Side-chain changes in a nanobody against an AgmX/PglI domain protein

The target was an AgmX/PglI C-terminal domain-containing protein from Cystobacterineae.

Target sequence: MLVPLLVVLAAAPAAPDAGSPAATEVGPATPARGSGPEKLPFTPDTIREIVRAKQPDIERCWEQTLAGTDKPVDGKLQTHFVITPVGSVKQAKVVKKGTTLKDPALHRCVETVLSTMLFPRPPDGKDHPVEYPFNLKAVR

Starting nanobody, numbered sequentially along the chain: QLQLVESGGGLVQAGGSMRLSCAASRNIRFMVFGWHRQAPGKQRELVAKIWLRIASYADSVKGRFTISRDNTKNTVYLQMNSLKVEDTAVYYCAAEDSSERQQYWGQGTQVTVSS

Folding the sequences together gives this model.
């Protein structure tokens, strides 16, 4: 009968009155789509989501590697990079411990992808090392 | 499997301090940890979260609470200062792998702040 578009607040339930709109409305940022990731708060959840958003690009690196083989193989890439005080990335690398996929071309592709990320500026103005495992599953 | 056991709760006067501990049954270096709390009649809410060296806090506890970790003891802490009656709740430790989102929860520890 009525227009229940207000249901969008269903996600709010947690903090009830997250003040009507409030609450930072969920950390900003459900952000406005137009916001780049570097404008989000520097928190564990935000950092993880920025990295996770690269999963498709990492998978593309893997698929390119598979083009040279006839046996798709699942695997892991343990990665390391440093978030700089300006939100850029340095020292992106695939680390040996925790990595099962050894192809150097794959590693270079992945390291390039990681180097393109932009993060919120750390509020403490310091470098922040990050370690992140990517799980890769070969498509059948 | 990961098991989490909270400890350190109890009764404290308003204005006081208390430290909660969450002992994990295996190595926790790359895991994301959170403290949540649930007051009677209310929904469980996130209080603090830590990943590697990155921490975040609910607005209601910023400046009063500090989350930290000791990877050599596989333990996460919540230091609570300037406690208020409204901080009274059952506090739960929660953990998840950074990429997999599988969550593990402790059984909780009661914190009661009296005026």
């Amino acid at each position: 009968m009525l227009v229940p578009l207000l249901v969008v607040l269903a996600a709010a339930p947690a903090a009830p009155d997250a003040g009507s709109p409030a609450a930072t409305e969920v950390g900003p940022a459900t952000p406005a789509r137009g916001s780049g990731p570097e404008k989000l708060p520097f928190t564990p959840d935000t950092i993880r989501e920025i990295v996770r958003a690269k999963q498709p690009d990492i998978e593309r690196c893997w698929e390119q590697t598979l083009a040279g083989t006839d046996k798709p193989v699942d695997g892991k890439l343990q990665t390391h990079f440093v978030i700089t005080p300006v939100g850029s990335v340095k020292q992106a690398k695939v680390v040996k411990k925790g990595t099962t996929l050894k192809d150097p071309a794959l590693h270079r592709c992945v390291e390039t992808v990681l180097s393109t990320m932009l993060f919120p500026r750390p509020p403490d103005g310091k470098d922040h090392p990050v370690e992140y495992p990517f799980n890769l599953k070969a498509v059948r | 499997q990961l098991q989490l056991v909270e400890s350190g709760g109890g009764l404290v006067q308003a204005g006081g301090s208390m430290r909660l501990s969450c002992a994990a049954s295996r190595n926790i270096r790359f895991m994301v940890f959170g403290w949540h709390r649930q007051a009677p009649g209310k929904q469980r809410e996130l209080v603090a979260k830590i990943w590697l060296r990155i921490a975040s806090y609910a607005d209601s506890v910023k400046g009063r609470f500090t989350i930290s970790r000791d990877n050599t003891k596989n333990t996460v802490y919540l230091q609570m200062n300037s406690l208020k009656v409204e901080d009274t709740a059952v506090y739960y430790c929660a953990a998840e792998d950074s990429s997999e989102r599988q969550q593990y929860w402790g059984q909780g520890t009661q914190v009661t702040v009296s005026s």

All structures and outcomes here were predicted computationally, and none was checked by experiment.

1. The first variant was Arg53Asp/Ile54Val/Glu96Tyr. In the nanobody's CDR2, Arg53 had grazed target Pro129, and Ile54 had rested on target Phe42, Thr43, Pro44 and Ile47; in CDR3, Glu96 had formed a salt bridge with target Arg48. The variant was predicted to bind far more weakly than the start, which remained the incumbent. No reliable pose emerged, and no single change could be blamed.

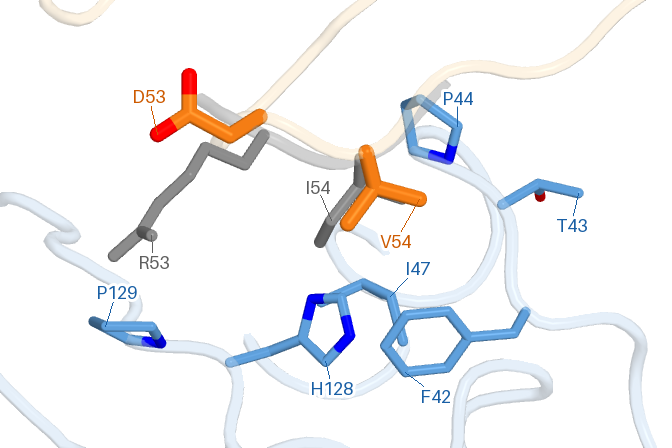
Ile54Val and Arg53Asp are overlaid on the earlier pose, with old side chains gray, new ones orange, and target residues, including Phe42, Ile47 and Pro129, blue. Each close-up shows one of several predicted models, with close polar atoms joined by dashes; the text counts only contacts that most of the models share.

2. Next came Trp51Asp/Leu52Phe/Arg101Lys. Trp51 had lain across target Pro44, Ile47, Arg48, Val130 and Tyr132, Leu52 had touched target Val130, and Arg101 had sat near the like charge of target Arg52. The combination greatly underperformed in silico. Its placement was uncertain, leaving the three effects unresolved.

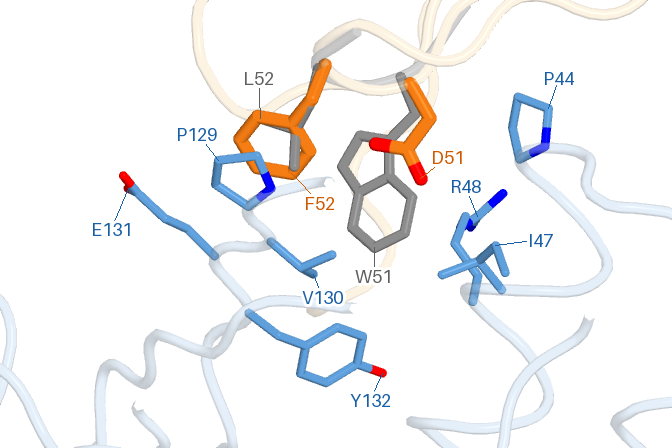
Trp51Asp and Leu52Phe are overlaid on the earlier pose near target Pro44, Arg48 and Val130.

3. Phe30Asp replaced a CDR1 ring that had leaned against target Glu131. The change was computed to be highly unfavorable. No dependable complex resulted, plausibly because the ring's packing was lost and a negative charge was set beside another.

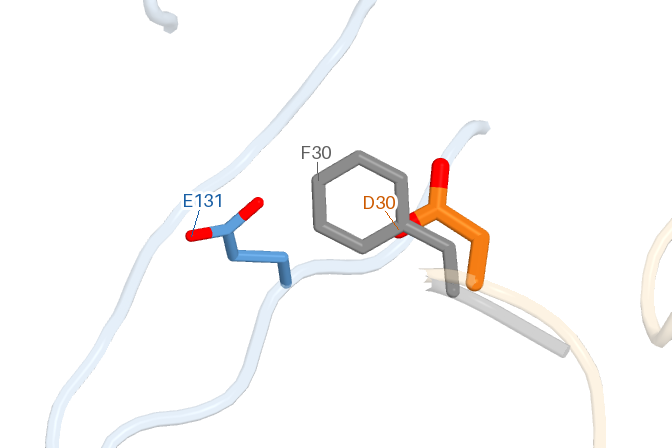
Phe30Asp is overlaid on the earlier pose beside target Glu131.

4. Arg29Asn/Trp51Asp/Ala55Tyr altered CDR1 and CDR2. Arg29 had formed a salt bridge with target Glu131, Trp51 had spanned the target's helix at Pro44 to Arg48 and strand at Val130 and Tyr132, and Ala55 had brushed target Phe42 and Pro44. Predicted to bind far more tightly, this variant became the incumbent. Asp51 touched target Pro44 and formed a salt bridge with target Arg48, while Asn29 only grazed Glu131 and Tyr55 found no steady partner. The pose shifted, bringing nanobody Leu52 onto the helix, where nanobody Val32 and Lys49 lost their packing. Charge pairing and the resettled leucine may explain the gain, but Trp51Asp had also appeared in variant 2 and could not take sole credit.

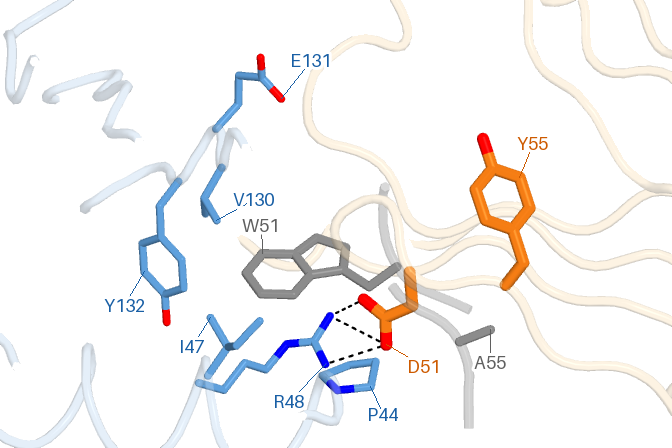
Trp51Asp and Ala55Tyr appear with target Pro44, Ile47, Arg48 and Tyr132.

5. Asn27Tyr enlarged a CDR1 residue that had only just reached target Lys97. The variant was far inferior to the new incumbent by the score. It had no trustworthy pose, and so faint an original contact did not explain the loss.

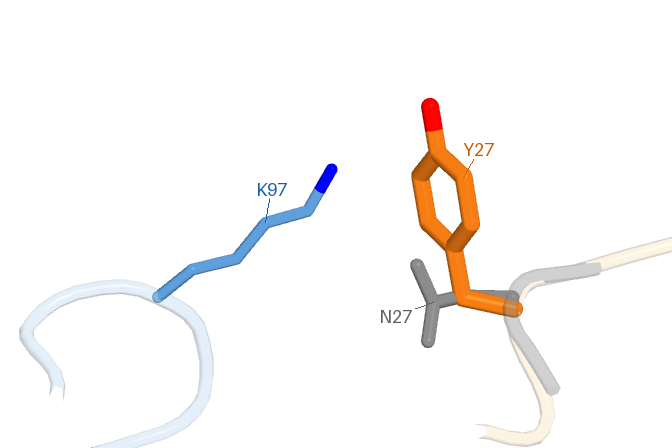
Asn27Tyr is overlaid on the earlier pose near target Lys97.

6. Asp51Phe/Arg53Asp/Tyr55Ala lay wholly in CDR2. Asp51 had paired with target Arg48, Arg53 had rested on target Pro129 and paired with target Glu131, and Tyr55 had lacked a steady contact. The changes were predicted to diminish binding sharply. The nanobody could not be placed reliably; losing the Arg48 salt bridge was one possible cause, though it was not isolated.

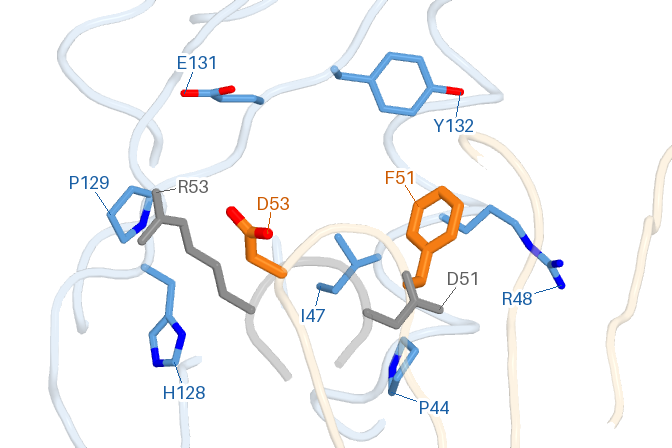
Asp51Phe and Arg53Asp appear with target Arg48, Pro129 and Glu131.

7. Val32Tyr/Ile54Thr/Glu100His involved all three loops. Val32 had skimmed target Arg48, Ile54 had covered target Phe42, Thr43 and Pro44, and Glu100 had formed a salt bridge with target Lys76. In silico, the variant underperformed by a wide margin. With no clear pose, crowding, reduced nonpolar contact and a lost charge pair all remained possible causes.

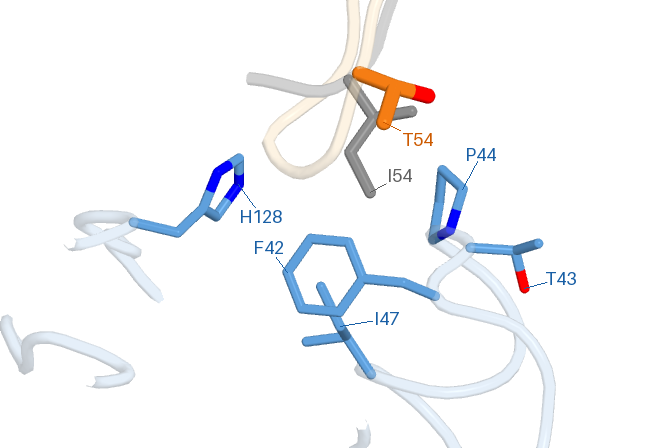
Ile54Thr is overlaid on the earlier pose against target Phe42, Thr43 and Pro44.

8. Phe30Leu exchanged a ring that, in the incumbent, had nestled against target Gln78, Glu131, Tyr132 and Pro133. The variant was predicted to bind much more weakly. Its pose was unresolved. Since leucine is also nonpolar, the site probably favored the ring's size and flat face.

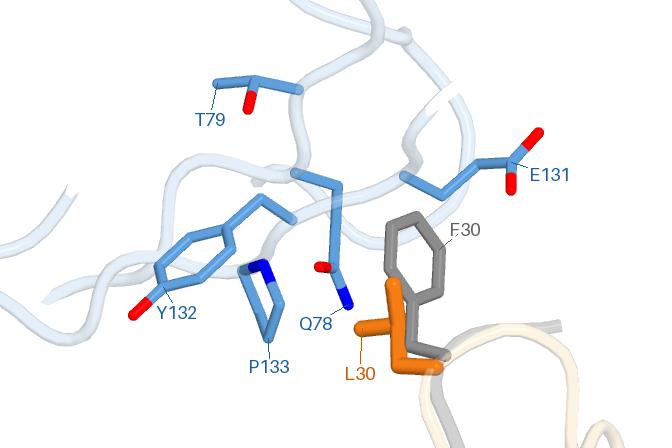
Phe30Leu is overlaid on the earlier pose among target Gln78, Glu131, Tyr132 and Pro133.

9. Arg53Pro replaced the side chain that had touched target Pro129 and paired with target Glu131. This change was computed to be strongly unfavorable. No credible arrangement was found; proline, which restricts the backbone and lacks an amide hydrogen, may have distorted CDR2.

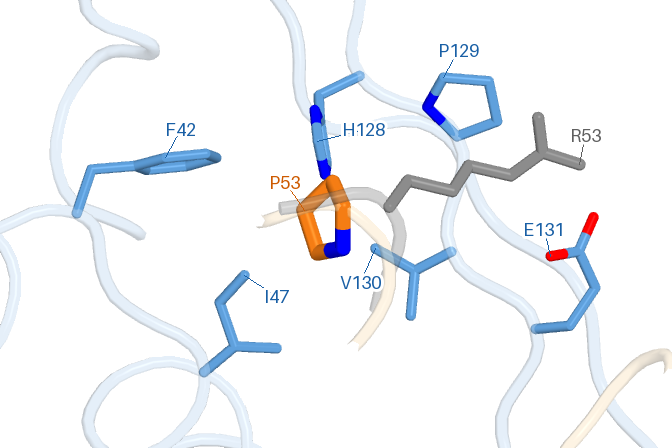
Arg53Pro is overlaid on the earlier pose near target His128, Pro129 and Glu131.

10. Phe30Glu put an acid in place of the ring lying on target Gln78 and Glu131 to Pro133. By the score, it was far inferior. The pose was again uncertain, consistent with a need for aromatic packing, perhaps compounded by repulsion from Glu131.

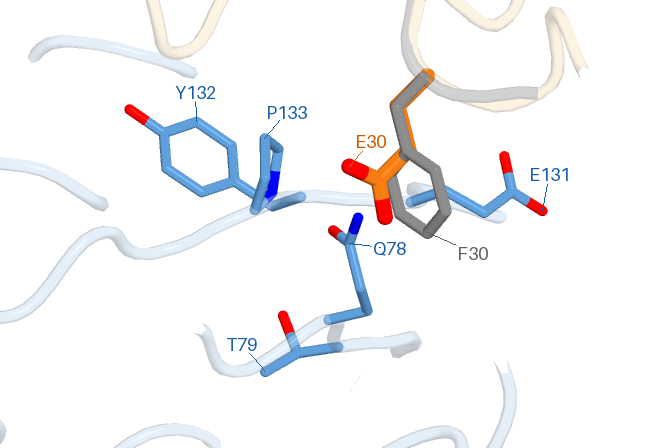
Phe30Glu is overlaid on the earlier pose beside target Gln78, Glu131 and Pro133.

11. Arg53Asp, on its own, reversed the charge of the residue that had met target Pro129 and Glu131. It was predicted to boost binding and was carried into the incumbent. In a shifted pose, Asp53 lay against target His128 and Pro129 and hydrogen-bonded to His128, including through the backbone. Nanobody Asn29 settled onto target Glu131, while nanobody Leu52 lost its backbone hydrogen bond to His128 and nanobody Ser99 left target Pro133 and Asn135. The new bonds apparently outweighed these losses and that of the salt bridge. The same change had been present in variants 1 and 6, where its companions or the surrounding sequence may have masked its value.

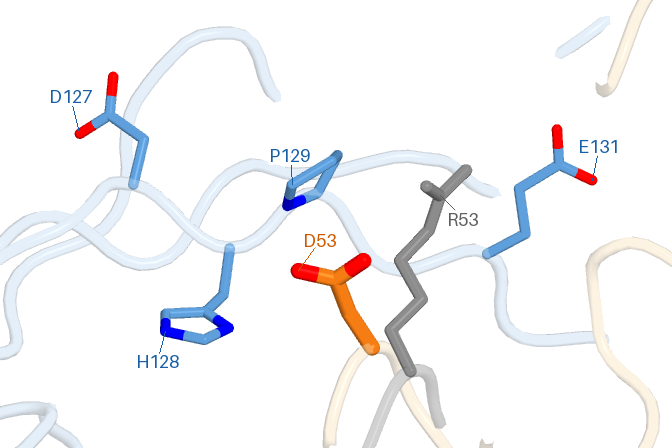
Arg53Asp appears with target Asp127, His128, Pro129 and Glu131.

12. Asn29Arg restored the starting residue where asparagine had rested on target Glu131. The variant underperformed the incumbent in silico. Arg29 kept that contact and added a salt bridge to Glu131, so the contacts did not explain the decline, although an accompanying shift in pose may have contributed.

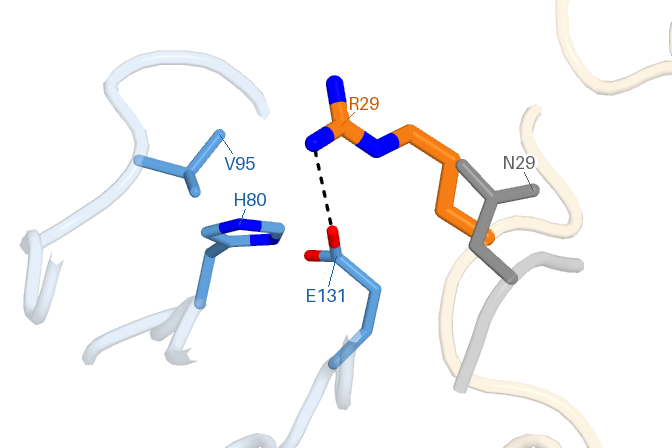
Asn29Arg appears with target His80, Val95 and Glu131.

13. Ile54Asp introduced a charge where isoleucine had covered target Phe42, Thr43, Pro44 and Ile47. The change was predicted to diminish binding greatly. No convincing complex remained, probably because this largely nonpolar patch could not repay the cost of stripping water from a carboxylate.

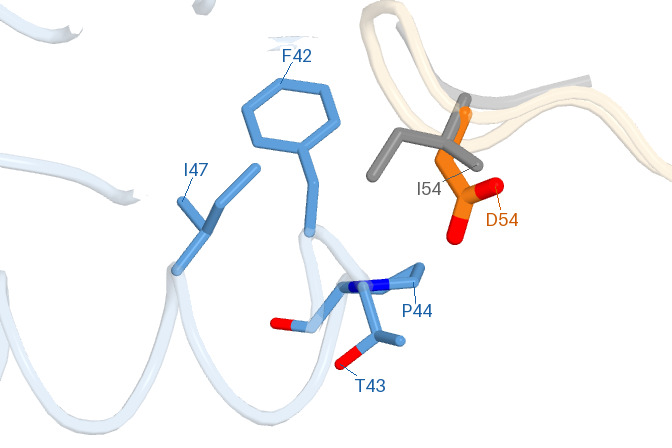
Ile54Asp is overlaid on the earlier pose against target Phe42, Thr43, Pro44 and Ile47.

14. Val32Trp enlarged a residue in glancing contact with target Arg48. The result was computed to be very unfavorable. Trp32 found no steady partner, the pose moved, and nanobody Phe30 lost contact with target Pro133. The added bulk may have displaced CDR1.

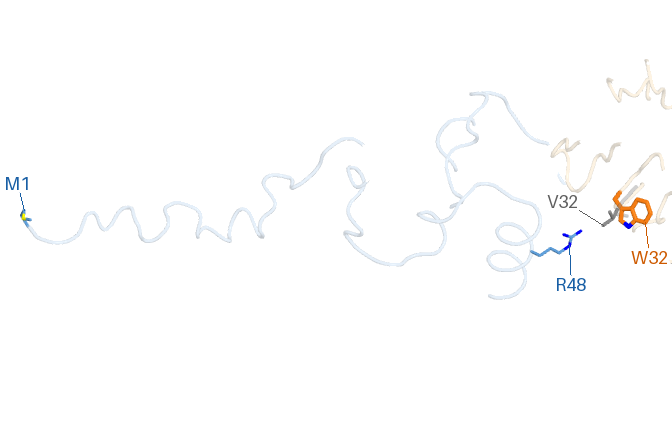
Val32Trp appears with target Met1 and Arg48.

15. In Asp51Leu/Ile54Leu/Ser98Asp, the replaced Asp51 had touched target Pro44 and paired with target Arg48, Ile54 had occupied the patch around target Phe42, and Ser98 had brushed Arg48. The variant was predicted to bind far more weakly. It gave no reliable pose. As in variant 6, the acid at position 51 was gone, but the other changes could also have been responsible.

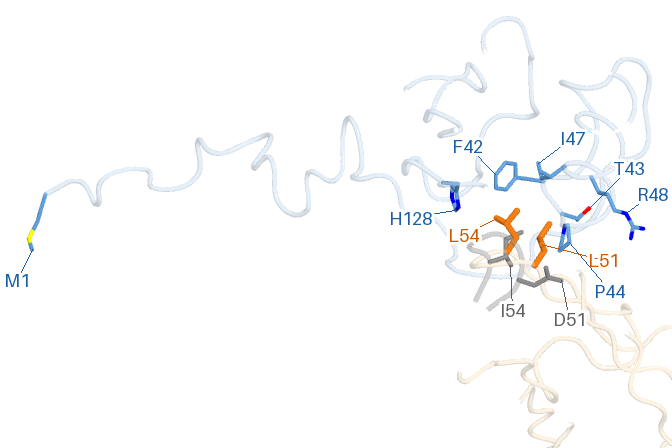
Ile54Leu and Asp51Leu appear with target Phe42, Pro44, Ile47 and Arg48.

The best design was variant 11, which carried Arg29Asn/Trp51Asp/Arg53Asp/Ala55Tyr. It was predicted to bind far more tightly than the start, with a confidently modelled interface.

Final nanobody: QLQLVESGGGLVQAGGSMRLSCAASRNINFMVFGWHRQAPGKQRELVAKIDLDIYSYADSVKGRFTISRDNTKNTVYLQMNSLKVEDTAVYYCAAEDSSERQQYWGQGTQVTVSS

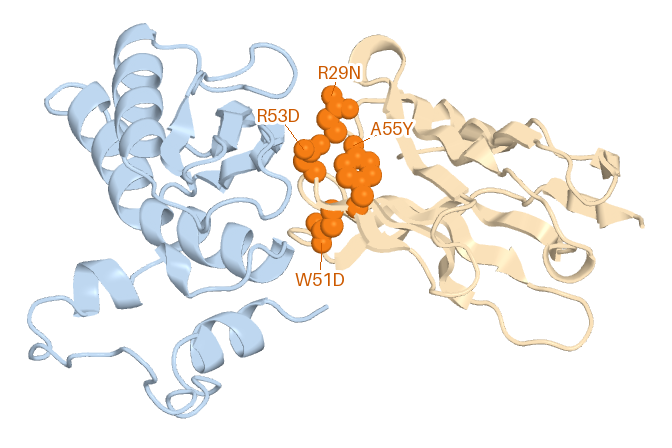
The whole final complex is shown with the target pale blue, the nanobody pale orange, and side chains that differ from the start as orange spheres.

The predictions favored an interface carried by CDR2 and supported by CDR1. Against the target's helix and adjoining loop, they favored an acid at nanobody position 51 to pair with target Arg48, and nonpolar Leu52 and Ile54 to cover target Pro44 and Ile47, although positions 51 and 52 were never varied alone. Along the target's strand, they favored nanobody Asp53 for hydrogen bonds to His128, aromatic Phe30 over Glu131 and Pro133, and neutral Asn29 beside Glu131. Nanobody Tyr55 was carried along without a demonstrated role.

In the nanobody, the predictions disfavored leucine or an acid at position 30, an acid at 54, proline at 53, and bulky aromatics at 27 and 32. They also preferred shorter polar residues to arginine at 29 and 53, even though either arginine could form a salt bridge with target Glu131.